# Designing an antibody Fv against a Clavibacter DUF1905 domain-containing protein

Target: MDDDLPLDFTAPLEVWEARREFMTSVTVPVELGGMLQELGEAGRRGFGSVPVRVRVGLTTWRTSVFPKGDGTWMLPVKRAVRDAQALEVGGPVHVHLEPLG

Starting Fv, with each chain numbered sequentially and its residues marked VH or VL below: VH: EVQLQESGPSLVKPSQTLSLTCSVTGDSITNNWLSWIRKFPGNKLEYMGYIKKDGSTYYHPSLKSRISITRDTSKNQYYLQLNSVTTEDTATYYCARNGGRYWGQGTSVTVSS VL: DIVLTQSPATLSVTPGDSVSLSCRASQSVGLHFHWYQQKSHESPRLLIKYAFMLMSGIPSRFSGSGSGTDFTLSINSVETEDFGMYFCQQDESDPQTFGGGTKLEIK

Structure prediction before any mutation:
């Protein structure tokens, strides 16, 4: 009996590992952080990550969102997703997040 | 500021029960979870288990038959009980809050006749 | 159990050198991977959570990289206070496991 948790947002694609571009991400804004914080505190993972299902355009995948410490969260965007959806660093990414648990 | 301190015997005989206390100051334990981790001679670390804020526990499978992790919120303390110890349980024992974000100072336990 | 293999076992350096410490997981842990420092007579200290997120109060000369199975901790210009043991940890699956450690010592 879980509530609908439609977490839709748009954020720019960022690079995390400057020497290698296999690590890109988007920042989940603070407005969505409270629910993620509660879910992370319930989980058994030690530092509060939350497993999610993510949709960007026609691509859906599973990953986790990771708390950055300032109330925002990091969502990794893999190379395969970047290629499939023609995402560019600095460009907008339209994200639908579904927490898994 | 939050601090954790382990206490208990430094010497335990084989076949006895090792009982350790983790005392927490600077915050209530009701909103946190705690792990017990030990470091063997030779610098090997083992994650023994944890207790979550709702009181549920996880134990390493190799210890499950003889380990117990409990707490007393009125004393702001957590407890480790390890039954039927052998010399292979000789280690430094740590309590660590929230998966390893904060660690106690550790207490050295030798299991010997 | 996910086995974490750290290399080298010992790394001898002079203060001012830059170094990299390696940890390899026997199966993917994604970003559920953390680095700790333990100096002599001290408790472990969390340096980096989730492979690359530097903890508050940790000097910026420390950095982490990697995902999945191959992870690196880098220290730019080692200072005398950095000598000690370094451990990696995964919490992707229970039981959570640690690597065997790398000892960073003065040459």
């Amino acid at each position: 009996m879980d509530d609908d948790l439609p977490l839709d947002f748009t954020a720019p694609l960022e690079v995390w590992e400057a020497r290698r571009e296999f690590m890109t991400s988007v920042t989940v804004p603070v407005e969505l952080g409270g629910m993620l914080q509660e879910l992370g505190e319930a989980g058994r993972r030690g530092f509060g990550s939350v497993p999610v299902r993510v949709r960007v355009g026609l691509t859906t995948w599973r990953t986790s969102v990771f708390p950055k410490g300032d109330g925002t969260w990091m969502l990794p965007v893999k190379r395969a997703v970047r290629d499939a959806q023609a995402l560019e660093v600095g460009g907008p990414v339209h994200v639908h997040l579904e927490p898994l648990g | 500021e939050v601090q954790l301190q382990e206490s208990g015997p430094s010497l335990v005989k084989p076949s006895q029960t090792l009982s350790l206390t983790c005392s927490v100051t600077g915050d209530s334990i009701t909103n946190n979870w705690l792990s017990w981790i030990r470091k063997f001679p030779g610098n090997k670390l083992e994650y023994m288990g944890y207790i979550k804020k709702d009181g549920s526990t996880y134990y390493h499978p190799s210890l499950k038959s003889r380990i117990s992790i409990t707490r007393d919120t009125s004393k702001n303390q957590y407890y480790l009980q390890l039954n039927s110890v052998t010399t292979e349980d000789t280690a430094t024992y740590y309590c660590a809050r929230n998966g390893g974000r904060y660690w106690g100072q550790g207490t050295s336990v030798t299991v010997s006749s | 159990d996910i086995v974490l293999t750290q290399s080298p076992a010992t790394l001898s350096v002079t203060p001012g050198d830059s170094v990299s410490l390696s940890c390899r997981a026997s199966q993917s842990v994604g970003l559920h991977f953390h680095w700790y420092q333990q100096k002599s007579h001290e408790s472990p200290r969390l340096l980096i959570k989730y492979a690359f997120m530097l903890m508050s109060g940790i000097p910026s000369r420390f950095s982490g990289s990697g995902s999945g199975t191959d992870f690196t901790l880098s220290i730019n210009s080692v200072e005398t206070e950095d000598f000690g043991m370094y451990f990696c940890q995964q919490d992707e699956s229970d039981p959570q496991t640690f690597g065997g450690g790398t000892k960073l010592e003065i040459k």

All structures and effects on binding described here are computed predictions, not measurements.

## Round 1: VL G30E and H32N

Q: How do these two CDR-L1 replacements compare with the starting design?

A: The pair scores above it and becomes the baseline. VL Glu30 reaches the edge of the target's Arg62, Thr63 and Ser64, where glycine made no lasting contact. VL Asn32 stays against target Arg45, giving up histidine's hydrogen bond there and its Phe66 contact but bonding to Ser49. Either replacement could be responsible.

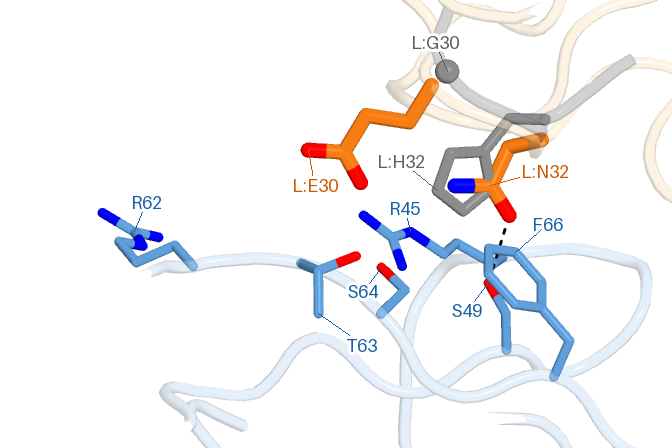
VL G30E and H32N near target Arg45, Ser49, Arg62 and Phe66, with old side chains gray, new ones orange and target residues blue. Dashes in these pictures mark polar contacts in a single prediction; the text follows the consensus of the predictions, so the two can differ.

## Round 2: VH W33E and K52R

Q: What happens with glutamate in CDR-H1 and arginine in CDR-H2?

A: The variant is expected to be a much weaker binder. VH Glu33 forms a salt bridge with target Arg44, but tryptophan's contacts with Arg45 and Gly46 disappear. VH Arg52 loses lysine's hydrogen bonds to the target's Ala42 and Gly43 backbone. The new charge pair apparently cannot compensate.

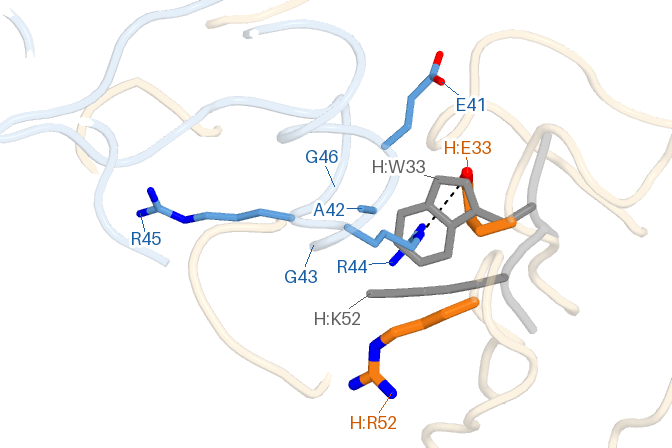
VH W33E and K52R beside target residues Glu41 to Gly46.

## Round 3: VH K53D and R101G

Q: What follows from replacing a positive residue in both CDR-H2 and CDR-H3?

A: The design underperforms badly in silico. VH Lys53 had a salt bridge with target Glu41, which aspartate would tend to repel, and the pose shifts. VH Arg101 only grazed target Phe47, so the charge reversal is the likelier, though unproven, cause.

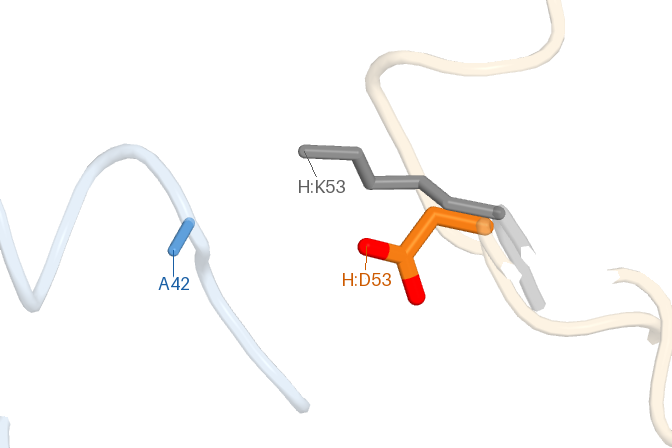
VH K53D near target Ala42, with the old binder overlaid on the new pose.

## Round 4: VH G99D and VL M53I

Q: How do aspartate in CDR-H3 and isoleucine in CDR-L2 fare?

A: They score about level with the baseline, which stays. VH Asp99 loses glycine's backbone hydrogen bond with target Gly46, and VL Ile53 loses methionine's contact with target Met74. New contacts elsewhere, including VH Asn98 against target Gly46, may offset this.

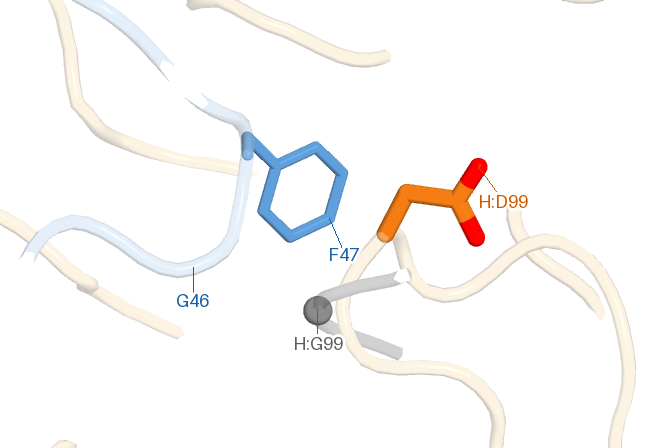
VH G99D beside target Gly46 and Phe47.

## Round 5: VL E30Q

Q: What if this CDR-L1 acid becomes an amide?

A: The result scores below the baseline. VL Gln30 still brushes target Thr63 and Ser64, but no longer Arg62. Since the side chains are similar in size, attraction between glutamate and that arginine plausibly matters.

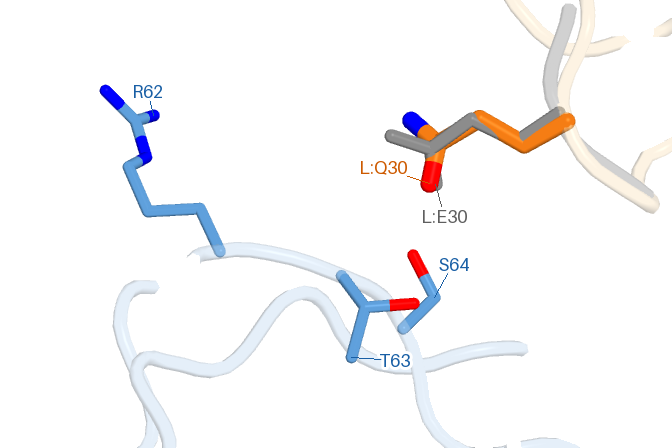
VL E30Q near target Arg62, Thr63 and Ser64.

## Round 6: VL E30Y

Q: And an aromatic ring at the same position?

A: A much weaker binder is expected. VL Tyr30 finds no stable contact, and VH Lys52 loses its bond to target Gly43. Both neutral replacements fall short, supporting a role for the negative charge.

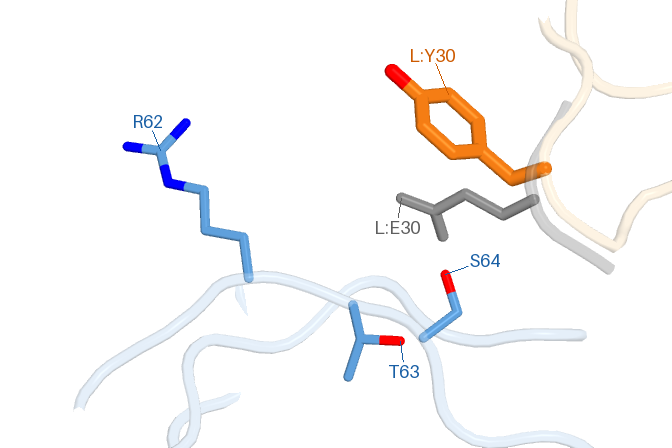
VL E30Y near target Arg62, Thr63 and Ser64.

## Round 7: VL L31Q and M53E

Q: What do polar side chains do at these CDR-L1 and CDR-L2 positions?

A: Together they underperform the baseline in silico. VL Gln31 still meets target Phe66, though an amide probably suits that ring less than leucine does. VL Glu53 loses the target Met74 contact, but so did isoleucine in round 4, so that loss alone is an unconvincing explanation.

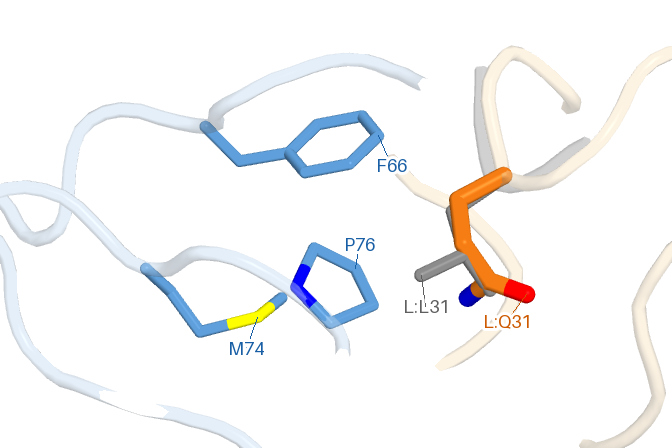
VL L31Q with target Phe66, Met74 and Pro76.

## Round 8: VH K52H and VL L31I

Q: How does histidine in CDR-H2 combine with isoleucine in CDR-L1?

A: The combination scores below the baseline. VH His52 bonds to the target backbone at Glu41 and Ala42 instead of Ala42 and Gly43. VL Ile31 keeps target Phe66 and adds Trp16, while VL Asp91 loses a bond to target Phe47's backbone. These contacts do not clearly explain the decline.

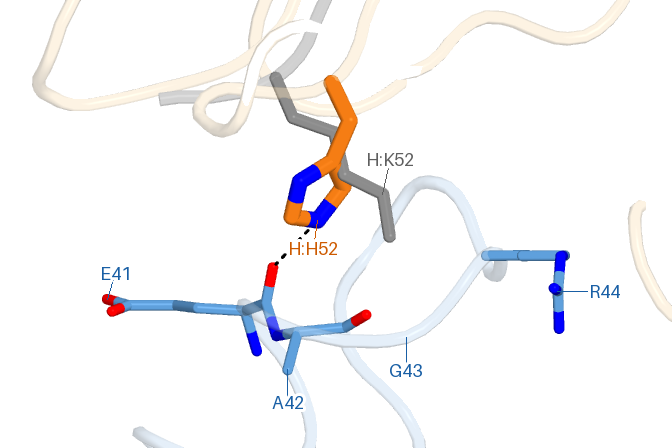
VH K52H beside target residues Glu41 to Arg44.

## Round 9: VH G100R and VL Q96M

Q: What comes of changing both CDR3 loops?

A: This Fv is expected to be a far weaker binder. VH Arg100 lies against target Phe47, which glycine only skimmed, and VL Met96 grazes Arg45 where glutamine grazed Arg44 and Gly46. VH Lys52 and VL Asn32 both lose contacts, suggesting that added bulk or positive charge unsettles the fit around this arginine-bearing loop.

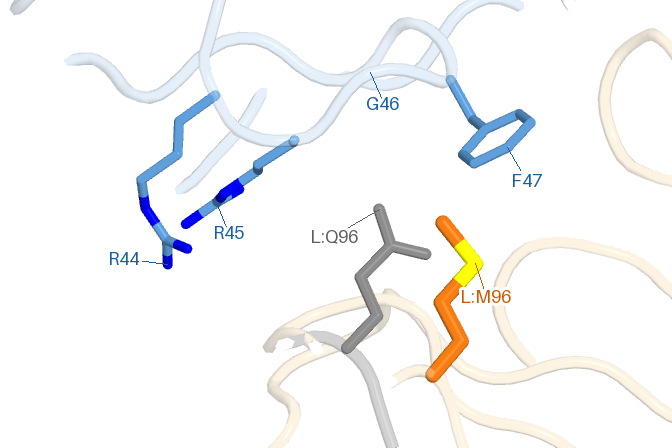
VL Q96M beside target residues Arg44 to Phe47.

## Round 10: VL N32K

Q: How does lysine do at this CDR-L1 position?

A: It underperforms asparagine in silico. VL Lys32 bonds to target Ser64 and touches Phe66, but loses the Ser49 bond and brings positive charge close to Arg45. Repulsion probably outweighs the gains.

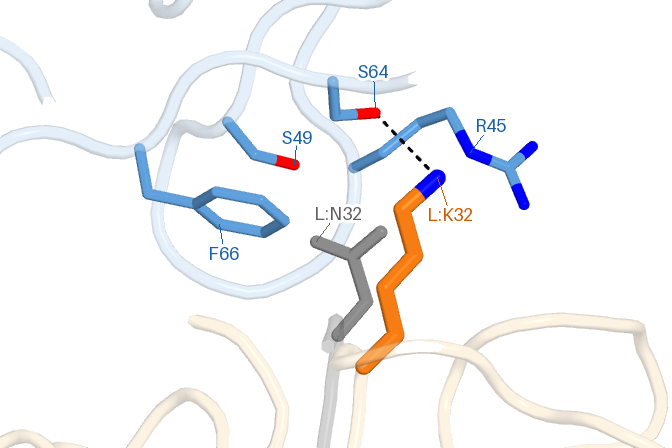
VL N32K among target Arg45, Ser49, Ser64 and Phe66.

## Round 11: VL H34S and Y50Q

Q: What if rings in CDR-L1 and CDR-L2 become polar, nonaromatic side chains?

A: The variant scores far below the baseline. VL His34 and Tyr50 both lay against target Phe47, with the tyrosine also covering Phe66 and Pro67. Without them, no reliable binding arrangement is predicted, perhaps because this nonpolar surface loses its cover.

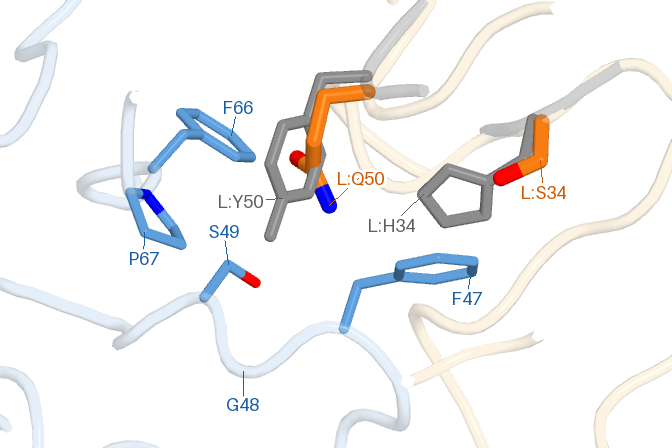
VL H34S and Y50Q near target Phe47, Phe66 and Pro67, with the variant overlaid on the earlier design's pose.

## Round 12: VH N98Q and VL L31T

Q: What about a longer amide in CDR-H3 and threonine in CDR-L1?

A: The expected result is a weaker binder. VH Gln98 bonds to target Arg45's backbone and meets Gly46 and Phe47 more fully than asparagine did. VL Thr31, however, loses leucine's contact with target Phe66, which may cost more.

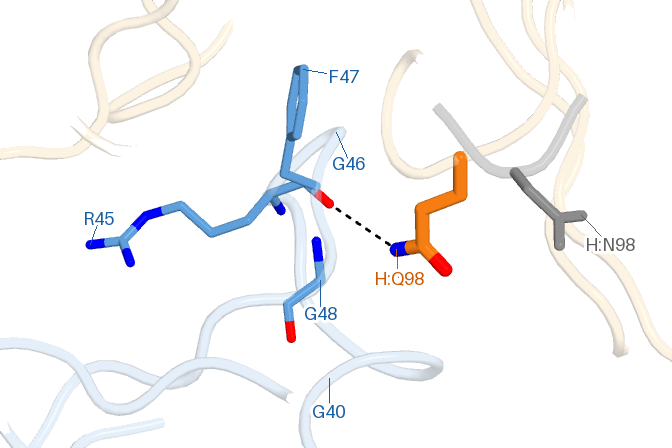
VH N98Q near target Arg45, Gly46 and Phe47.

## Round 13: VL H34R

Q: How does arginine compare with this CDR-L1 histidine?

A: In silico it underperforms by a wide margin. VL His34 rested against target Phe47, and with arginine the complex cannot be modelled with confidence. A long, charged side chain probably fits poorly where the compact ring sat.

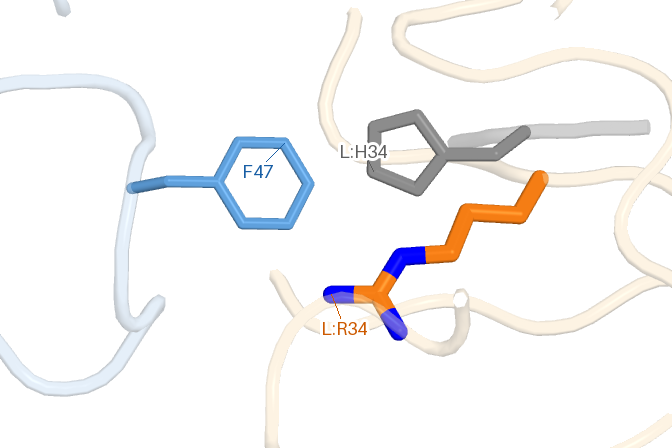
VL H34R beside target Phe47.

## Round 14: VH W33L

Q: What happens when this CDR-H1 tryptophan becomes leucine?

A: The design outperforms the baseline in silico and replaces it. VH Leu33 touches target Arg44 and Gly46, where tryptophan touched Arg45 and Gly46. VH Tyr50 settles against Arg44 too, and VH Lys52 trades its backbone bonds for close contact with target Gly43 and Arg44. A smaller, still nonpolar side chain seems to let this loop nestle in.

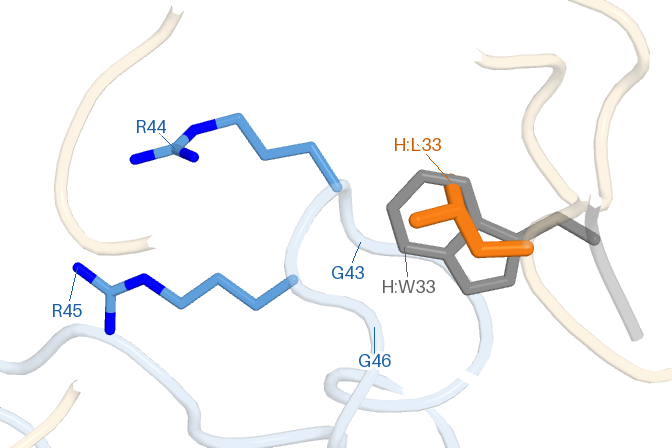
VH W33L beside target residues Gly43 to Gly46, with the old binder overlaid on the new pose.

## Round 15: VL D91Y and E92D

Q: How do these neighbouring CDR-L3 replacements fare?

A: They score far below the new baseline. VL Asp91 and Glu92 both bonded through their backbones to target Arg44, and Glu92 formed a salt bridge with Arg45. The variant has no dependable predicted placement. Tyrosine's bulk, the lost charge or aspartate's shorter reach could each contribute.

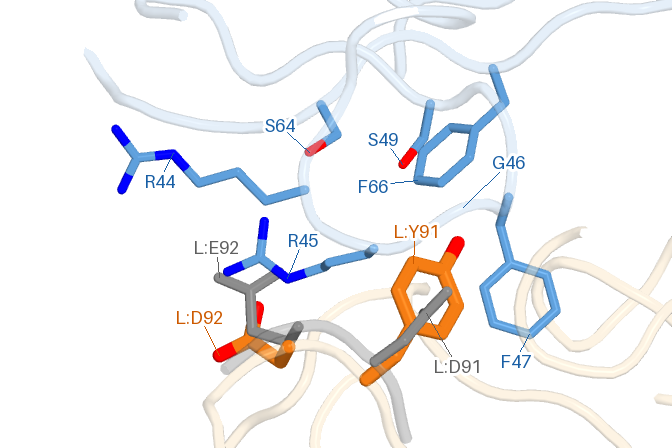
VL D91Y and E92D near target Arg44, Arg45, Gly46 and Phe47.

## Round 16: VH T57I and VL Y50F

Q: What does removing a hydroxyl from each CDR2 loop do?

A: The pair is expected to give a stronger binder and is kept. VL Phe50 retains tyrosine's contacts with target Phe47, Ser49, Phe66 and Pro67 without its backbone hydrogen bonds, suggesting that the ring matters most. VH position 57 has no persistent contact before or after, though an indirect contribution remains possible.

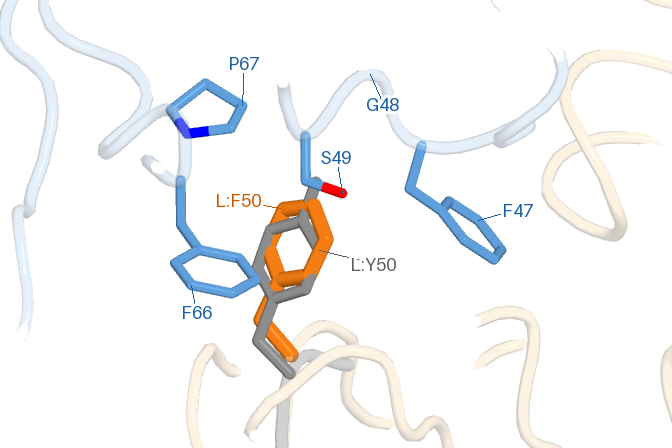
VL Y50F among target Phe47, Ser49, Phe66 and Pro67.

## The final design

The best design carries VH W33L and T57I with VL G30E, H32N and Y50F. It scores far above the start, with a confidently predicted interface.

Final sequence: VH: EVQLQESGPSLVKPSQTLSLTCSVTGDSITNNLLSWIRKFPGNKLEYMGYIKKDGSIYYHPSLKSRISITRDTSKNQYYLQLNSVTTEDTATYYCARNGGRYWGQGTSVTVSS VL: DIVLTQSPATLSVTPGDSVSLSCRASQSVELNFHWYQQKSHESPRLLIKFAFMLMSGIPSRFSGSGSGTDFTLSINSVETEDFGMYFCQQDESDPQTFGGGTKLEIK

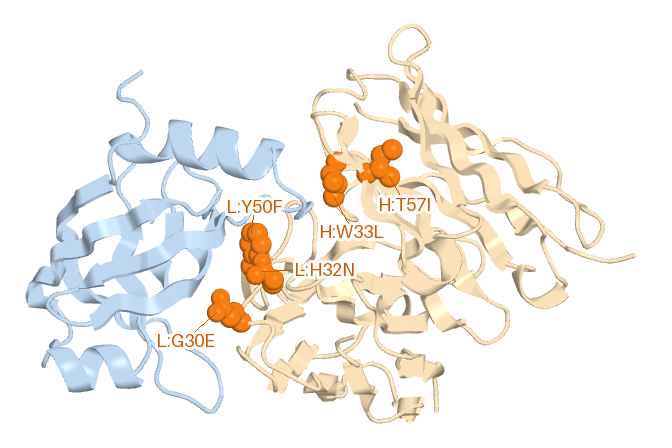
The final complex, with the target pale blue, the binder pale orange and side chains that differ from the start as orange spheres.

## What this target wants

The predictions favor a close fit around the target's Arg44 to Phe47 loop. VH Leu33, Tyr50 and Lys52 lie against Arg44, while VL Asp94 and Glu92 pair with Arg44 and Arg45, and VL Asp91 adds a backbone bond. Nearby, the preferred choices are a small neutral amide at VL 32, an acid at VL 30 and, less certainly, lysine at VH 53 opposite target Glu41.

The target's Phe47, Phe66 and Pro67 appear to want rings and nonpolar side chains: histidine at VL 34, phenylalanine at VL 50 and leucine at VL 31.

The predictions argue against positive charge at VL 32 or 34, neutralizing VL Glu30, and stripping the rings from around target Phe47. Paired replacements also warn against bulk at VH 100 or VL 91. An extra hydrogen bond or salt bridge does not by itself make a design score higher.